# Designing a minibinder against ribosomal protein uL22

The target was bacterial uL22, a protein of the large ribosomal subunit. Its binding site combined a basic helical patch with loops bearing exposed hydrophobic side chains.

Target sequence: MKTYARLKNFGVPSLKVRRFASTIKGEPVDRSLAILQLQSSPTCQTLHKLLKSAIANAQNNNNLDPADLFVSNVMVDQGPTMKRIKPRARGRAFRIFKRSCHVTIELDVKPGSKSAAGSN

Starting binder, 71 residues: SRREMMRALTISTQRMVFKEYKVPFDEEVGELNFERLLAYAEEKGPGVTYDEMEDFLIYAFEDTVEEMRNQ

Backbone model:
């Protein structure tokens, strides 16, 4: 049974989200929360909220102790184009497509923890 | 200066995006997207943040990669 939370149509470049994802993948959830909270980026604020949702899902739906959880994966998929960015200064107009992404934070139980063995 | 910071941001963003898509760094593309960043910042006004500029540049360099691949 997978424990996760998903954010669809996030209006941030997928590559930027993947860069932050790499800082928390494999880390305990407490450390992951701290990593995201220390950064002032609005992207990290959103990821912090998403991680909290994944933790709540593990607690409420699977009766898992957050102390035993780590971020097993962060999946970032490219989503639909939201709108064009059309800068017009300097005598030239051009179009840049703003692409959204879908973010999934997946949690698992740390190896060797009480929750990993199915205790309780 | 702000202009020097914007140029540095353009260079670093190209390195990041082009590394991800396995495209060689290209100074000509960099200059083009730096000019686009200047236009973007001028249209947005003085309140535009470096975070917003970085987002714009990632999209711009990704569009450039897409154009290269659709040749």
């Amino acid at each position: 049974m997978k424990t996760y939370a998903r954010l669809k149509n996030f209006g941030v470049p997928s590559l930027k989200v993947r860069r932050f994802a790499s800082t928390i993948k494999g880390e305990p959830v407490d450390r992951s929360l701290a990593i995201l909270q220390l950064q002032s980026s609005p992207t990290c604020q959103t990821l912090h909220k998403l991680l909290k949702s994944a933790i709540a899902n593990a607690q409420n739906n699977n009766n898992l102790d957050p102390a035993d959880l780590f971020v097993s994966n962060v999946m970032v998929d490219q989503g639909p184009t939201m709108k064009r960015i059309k800068p017009r200064a300097r005598g030239r107009a051009f179009r840049i497509f703003k692409r959204s992404c879908h973010v999934t934070i997946e949690l698992d139980v740390k190896p060797g923890s009480k929750s990993a063995a199915g205790s309780n | 200066s702000r202009r020097e910071m914007m140029r540095a941001l353009t260079i670093s963003t190209q390195r990041m995006v082009f590394k991800e898509y396995k495209v060689p760094f290209d100074e000509e593309v960099g200059e083009l997207n730096f000019e686009r960043l200047l236009a973007y910042a001028e249209e947005k006004g003085p309140g535009v943040t470096y975070d917003e500029m970085e987002d714009f540049l990632i999209y711009a360099f990704e569009d450039t990669v897409e154009e290269m691949r659709n040749q």

The basic patch included target K16 and R19, next to P13 and L15. A separate target stretch supplied F94, I96, F97, K98 and R99. None of these binders was made or assayed, so all structures and effects on binding are predictions.

## Contacts along binder helices 2 and 3

The first mutant combined A39D, D51N and D63E. Binder A39 had touched target A89 and F94, D51 had formed a salt bridge with target K16 beside P42, and D63 had bonded to target R99 and the F97 backbone. Predicted affinity decreased sharply, and the binder could not be placed reliably. A charge beside F94 or the lost K16 pairing may have been responsible.

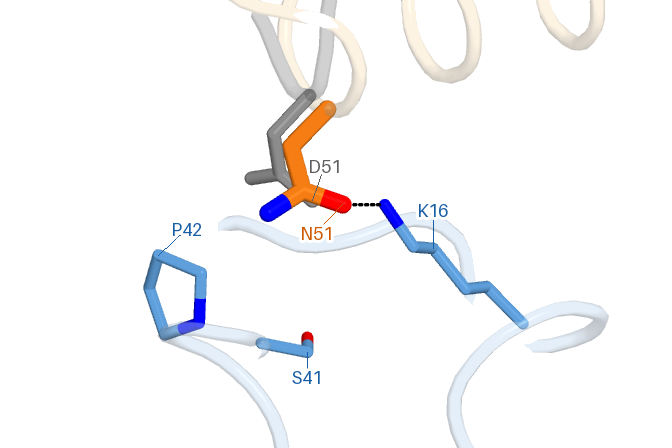
D51N near target K16, S41 and P42, with the old side chain gray, the new one orange and target residues blue. Only one of the repeated predictions is pictured each time, with dashes for its possible hydrogen bonds; the description keeps to bonds found in a majority of the models.

Next came R36K, Y40F and Y59W. Binder R36 had rested against target F94 and Y40 against I85, while Y59 had contacted P13, K98 and R99 and hydrogen-bonded to R99. The predicted effect was strongly negative. Although each replacement kept its chemical class, no dependable complex emerged to explain the loss.

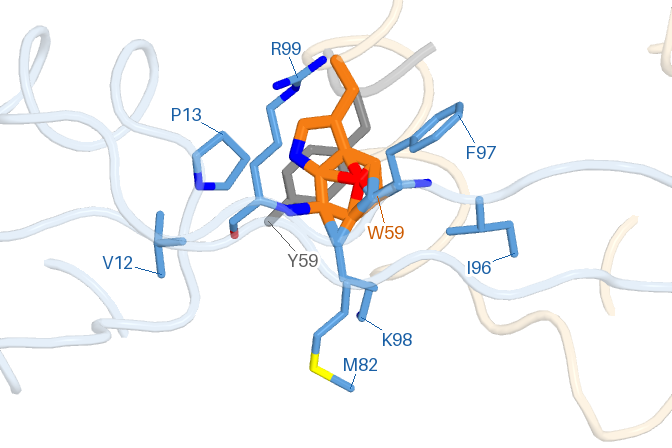
Y59W among target P13, M82, K98 and R99.

E43Q, Y59S and A60M changed that same tyrosine, a glutamate touching target P87 and the R88 backbone, and an alanine grazing target I96. The modelled interface deteriorated. Q43 hydrogen-bonded to target R88, S59 to the F97 backbone, and M60 reached F94, but binder D63 lost both its bonds. Serine was probably too small to cover the tyrosine's surface, although the other replacements may have contributed.

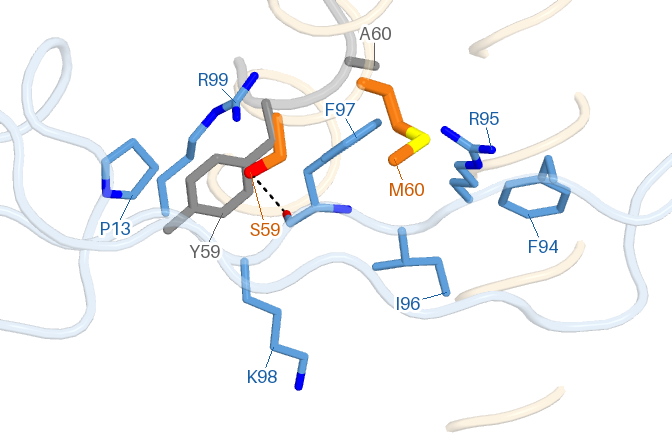
Y59S and A60M near target P13, F94, F97 and R99.

D63G alone removed the side chain that had bonded to target F97 and R99. Predicted affinity was essentially unchanged, and the starting binder remained the best design so far. Glycine made no lasting contact, and binder E62's salt bridge and one Y59 hydrogen bond, both to target R99, also disappeared. This polar network apparently contributed little overall.

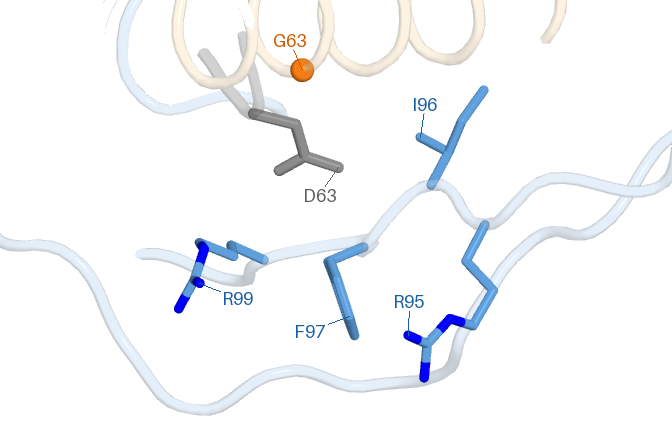
D63G beside target I96, F97 and R99.

## The binder's acidic positions and their neighbors

L38E, E43D and D51Q altered a marginal contact with target R90, the contact with P87 and R88, and the salt bridge to K16. The mutant was predicted to diminish binding greatly, and its position on the target was uncertain. Glutamine could offer K16 a hydrogen bond but no opposite charge, which may have mattered.

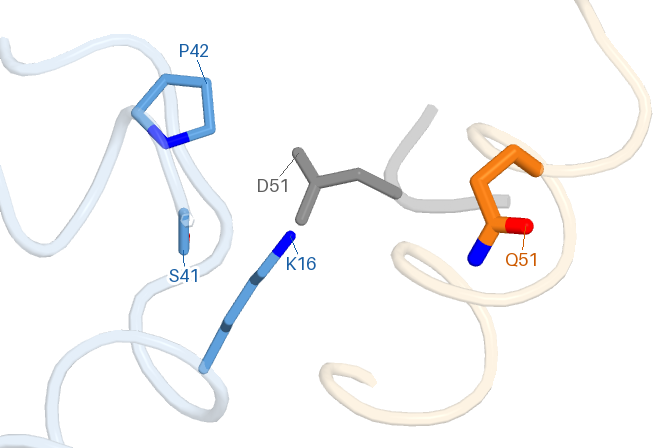
D51Q overlaid on the earlier pose, near target K16, S41 and P42.

R36I, D51L and A60V put branched hydrophobic groups where the binder had met target F94, K16 and, faintly, I96. The modelled interface deteriorated badly, leaving no trustworthy contacts. Leucine seemed a poor partner for lysine's charge, though its effect was not isolated.

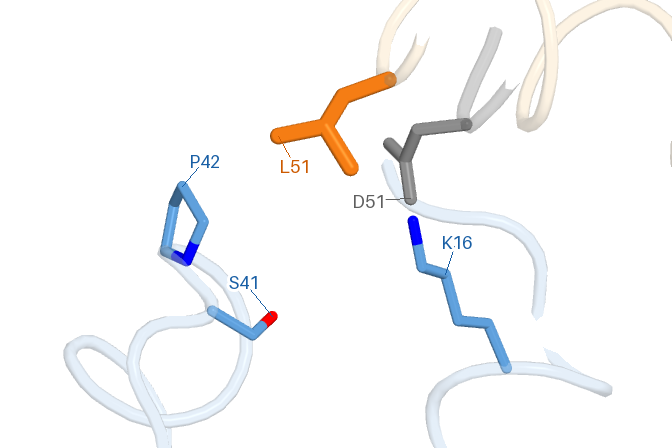
D51L beside target K16, S41 and P42.

In the mutant carrying E43Q, I58L and E62R, the original residues had touched target P87 and R88, leaned on P13, and paired with R99, respectively. Predicted affinity decreased steeply, with no settled binding arrangement. One plausible cause was repulsion between the new arginine and target R99.

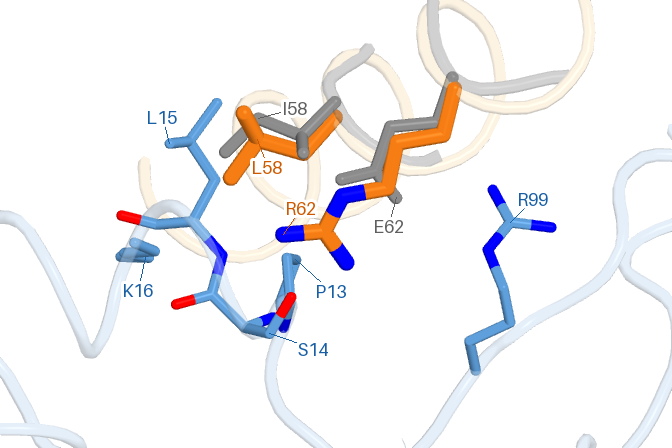
E62R and I58L overlaid on the earlier pose, near target P13, L15 and R99.

E62R appeared again with E42D and E43V. Binder E42 had lacked a steady partner, whereas E43 and E62 had engaged target R88 and R99. The predicted effect was again very negative, and the pose was unresolved. Besides reversing a charge, this mutant introduced aspartate and valine, both less suited to a helix than glutamate.

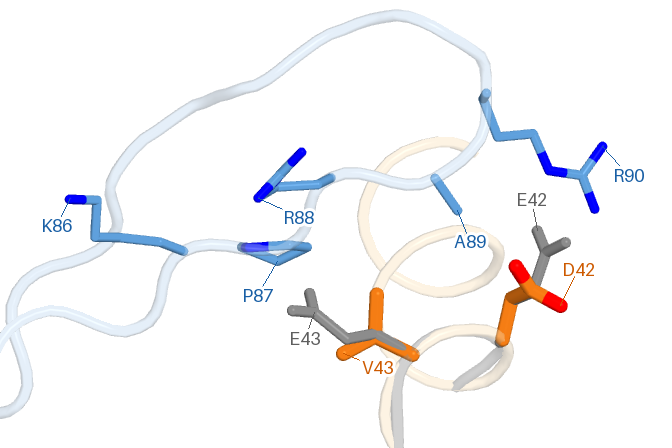
E43V and E42D overlaid on the earlier pose, beside target P87, R88 and R90.

A60E, on its own, replaced the small residue at the edge of target I96. It was predicted to diminish binding severely, and no credible complex formed. A carboxylate was probably hard to accommodate near this hydrophobic surface, despite the target's many positive charges.

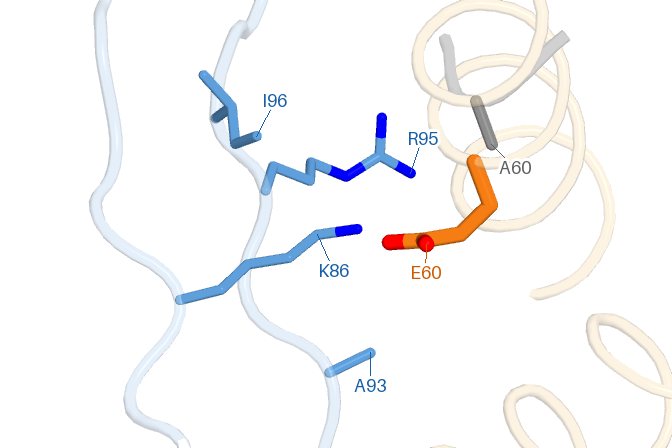
A60E near target K86, R95 and I96.

D51I and E62K replaced the acidic partners of target K16 and R99 together. Predicted affinity decreased heavily, and the binder found no consistent position. Losing both attractions while adding a positive charge could account for this.

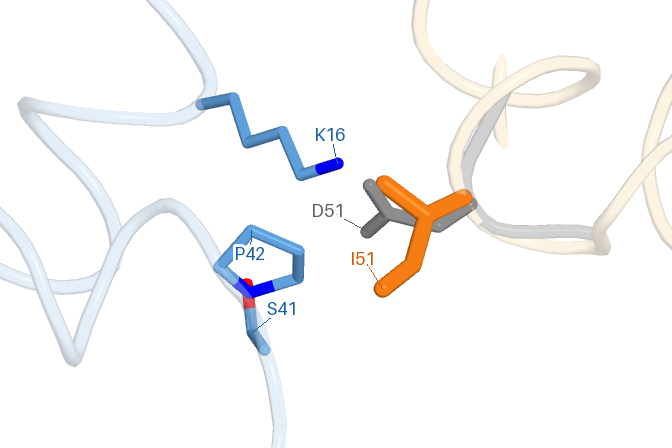
D51I overlaid on the earlier pose, near target K16, S41 and P42.

## Side chains facing the target's loops and basic patch

R36N, L38Q and Y40W changed the helix 2 residues that had met target F94, R90 (only lightly) and I85. The modelled interface deteriorated greatly, and new contacts could not be assigned. Asparagine may have been too short to lie along F94, or tryptophan too bulky for position 40.

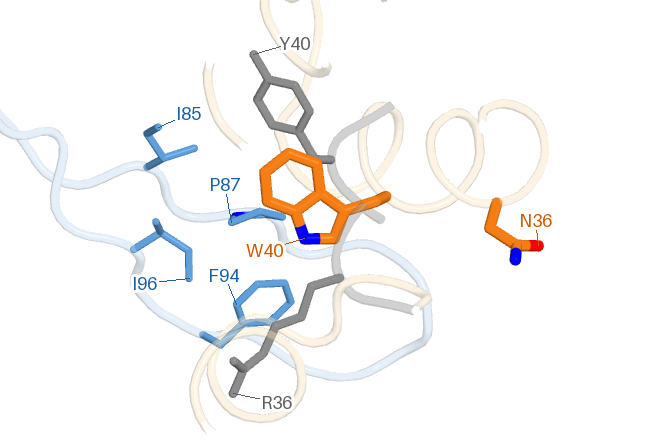
R36N and Y40W overlaid on the earlier pose, near target I85, P87 and F94.

Another mutant joined E20F, Y40T and E54N. Binder E20 had touched target L15, Y40 had touched I85, and E54 had formed salt bridges with both K16 and R19. The predicted effect was strongly negative, with no reliable pose. Neutralizing that doubly paired acid was one reasonable suspect.

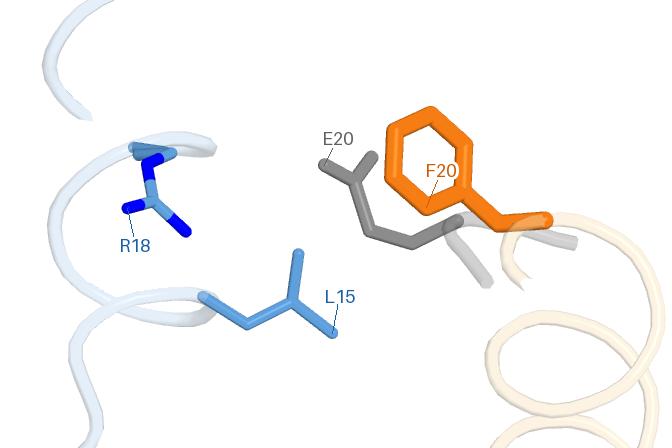
E20F overlaid on the earlier pose, beside target L15 and R18.

R36W, D51M and D63V made the partners of target F94, K16 and F97/R99 hydrophobic. Predicted affinity decreased by a wide margin, and the placement was doubtful. Since D63 had proved dispensable, suspicion leaned toward the other two positions, although valine need not behave like glycine.

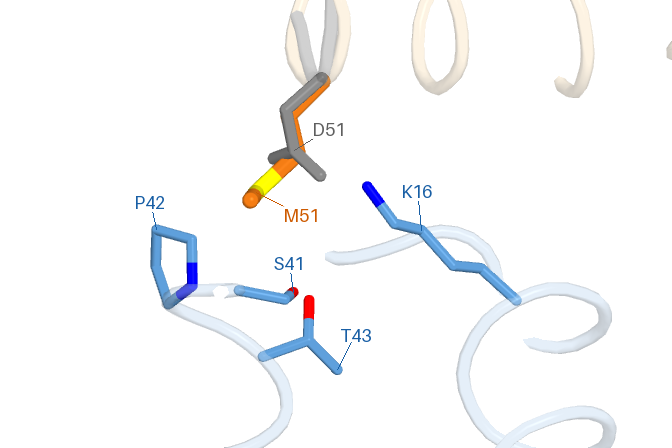
D51M overlaid on the earlier pose, near target K16, P42 and T43.

D55L was paired with D63M. Binder D55 had lain against target P13 and formed a salt bridge with K16, while D63 had bonded to F97 and R99. The pair was predicted to diminish binding greatly and gave no convincing complex. Leucine might have suited P13, but it could not balance the charge on K16.

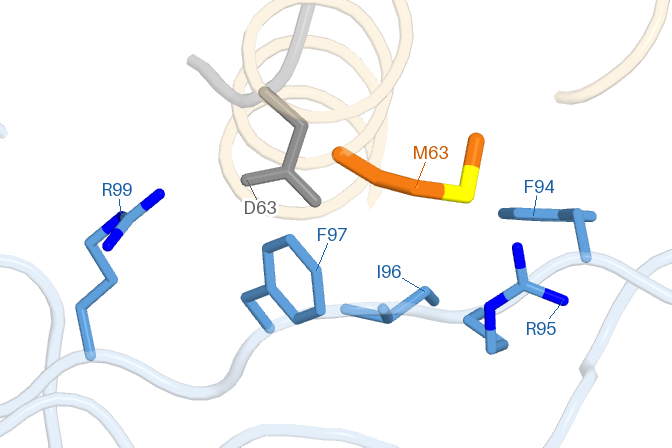
D63M near target F94, I96, F97 and R99.

Y59Q alone removed the ring that had contacted target P13, K98 and R99. The modelled interface deteriorated sharply. Glutamine kept the P13 contact and the hydrogen bonds to R99, but no longer nestled against K98 and R99. The ring's broad surface therefore seemed to supply something those bonds could not.

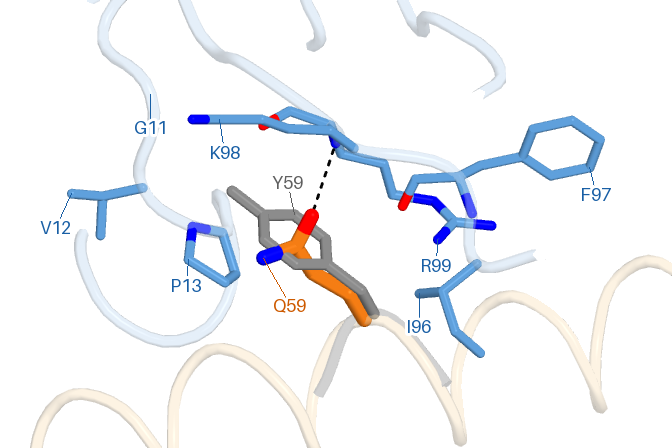
Y59Q among target P13, K98 and R99.

## Binder helix 1 and the target's L15

M16F replaced a helix 1 methionine that had rested on target R19. Predicted affinity increased, and this mutant became the best design so far. F16 touched both L15 and R19, and binder Y21 and E62 also gained contact with L15. The rigid ring probably helped enclose the exposed leucine while lying along the arginine's side chain.

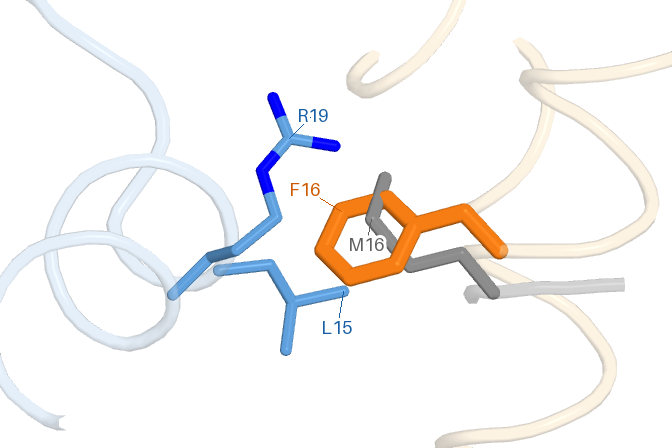
M16F beside target L15 and R19.

## The target surface from P13 to F94

With F16 in place, the next mutant added N33M, R36K and Y59W. Binder N33 had no steady partner, R36 touched target F94, and Y59 touched P13, K98 and R99. The predicted effect was positive, and all three replacements were carried forward. M33 made no lasting contact and K36 kept F94, while W59 extended its position's reach to target G11, V12 and I85. Binder D51 also gained a backbone hydrogen bond to target K16.

The larger ring plausibly helped, but R36K and Y59W had also appeared in the much poorer mutant containing Y40F. Their value may have depended on keeping Y40, or on having F16 or M33.

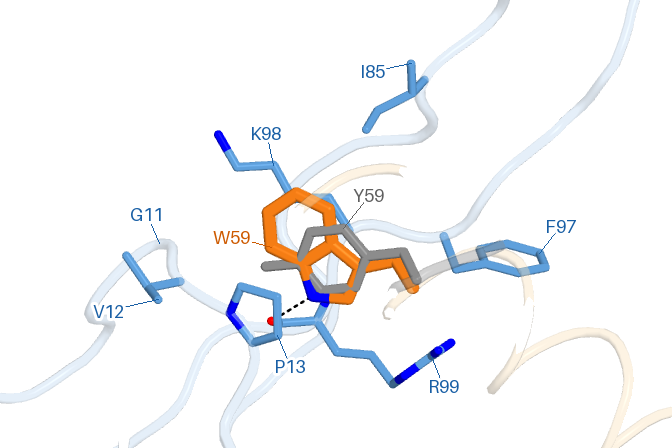
Y59W among target G11, V12, P13, I85, K98 and R99.

F56W and D63N were then added. In the best design so far, binder F56 touched target I96, while D63 contacted F97, bonded to its backbone and paired with R99. The combination was predicted to boost binding and was kept. W56 covered both F94 and I96, and N63 touched I96 and F97 while retaining the backbone bond.

Elsewhere, binder M33 reached target F94, W59 reached M82, and E66 formed a salt bridge with R99. W59 lost some of its contact with R99, and D51 lost its new backbone bond. Fuller coverage of the hydrophobic loop may have outweighed these losses, though neither replacement was tried alone.

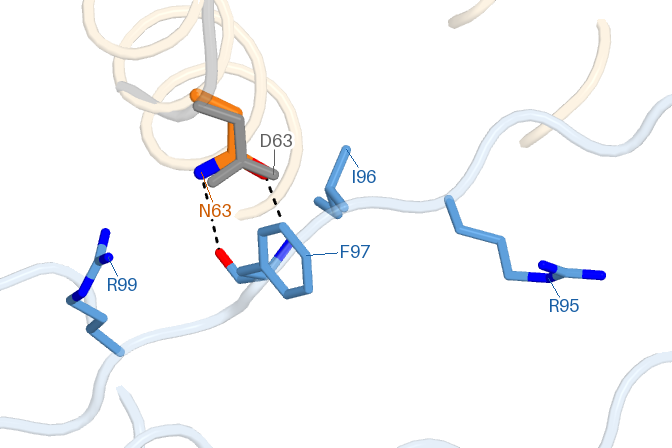
D63N near target I96, F97 and R99.

## What this target wants from a binder

The overall best design carried M16F, N33M, R36K, F56W, Y59W and D63N. Its interface was modelled with confidence, and its predicted binding was far better than that of the starting binder.

Final sequence: SRREMMRALTISTQRFVFKEYKVPFDEEVGELMFEKLLAYAEEKGPGVTYDEMEDWLIWAFENTVEEMRNQ

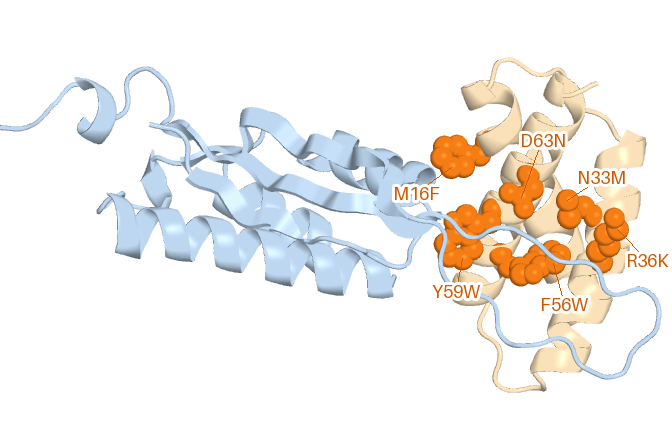
The final complex, with the target pale blue, the binder pale orange and side chains that differ from the start shown as orange spheres.

The predictions favored aromatic binder residues over the target's exposed nonpolar surfaces: F16 at L15 and R19, W56 at F94 and I96, and W59 around P13, M82 and K98. Single replacements supported a ring at positions 16 and 59, whereas the evidence for tryptophan itself came from combinations. Binder V17, Y21 and I58 added contact with target L15, and M33 and K36 with F94.

They also favored keeping binder D51, E54 and D55 opposite target K16, with E54 reaching R19 too. Every mutant that removed one of these acids fared far worse, though always alongside other replacements. Position 63 needed no charge, and asparagine there still bonded to the target's F97 backbone.

The changes to avoid, according to the models, were a smaller polar residue at binder position 59, glutamate at 60 and, less certainly, a positive charge at 62.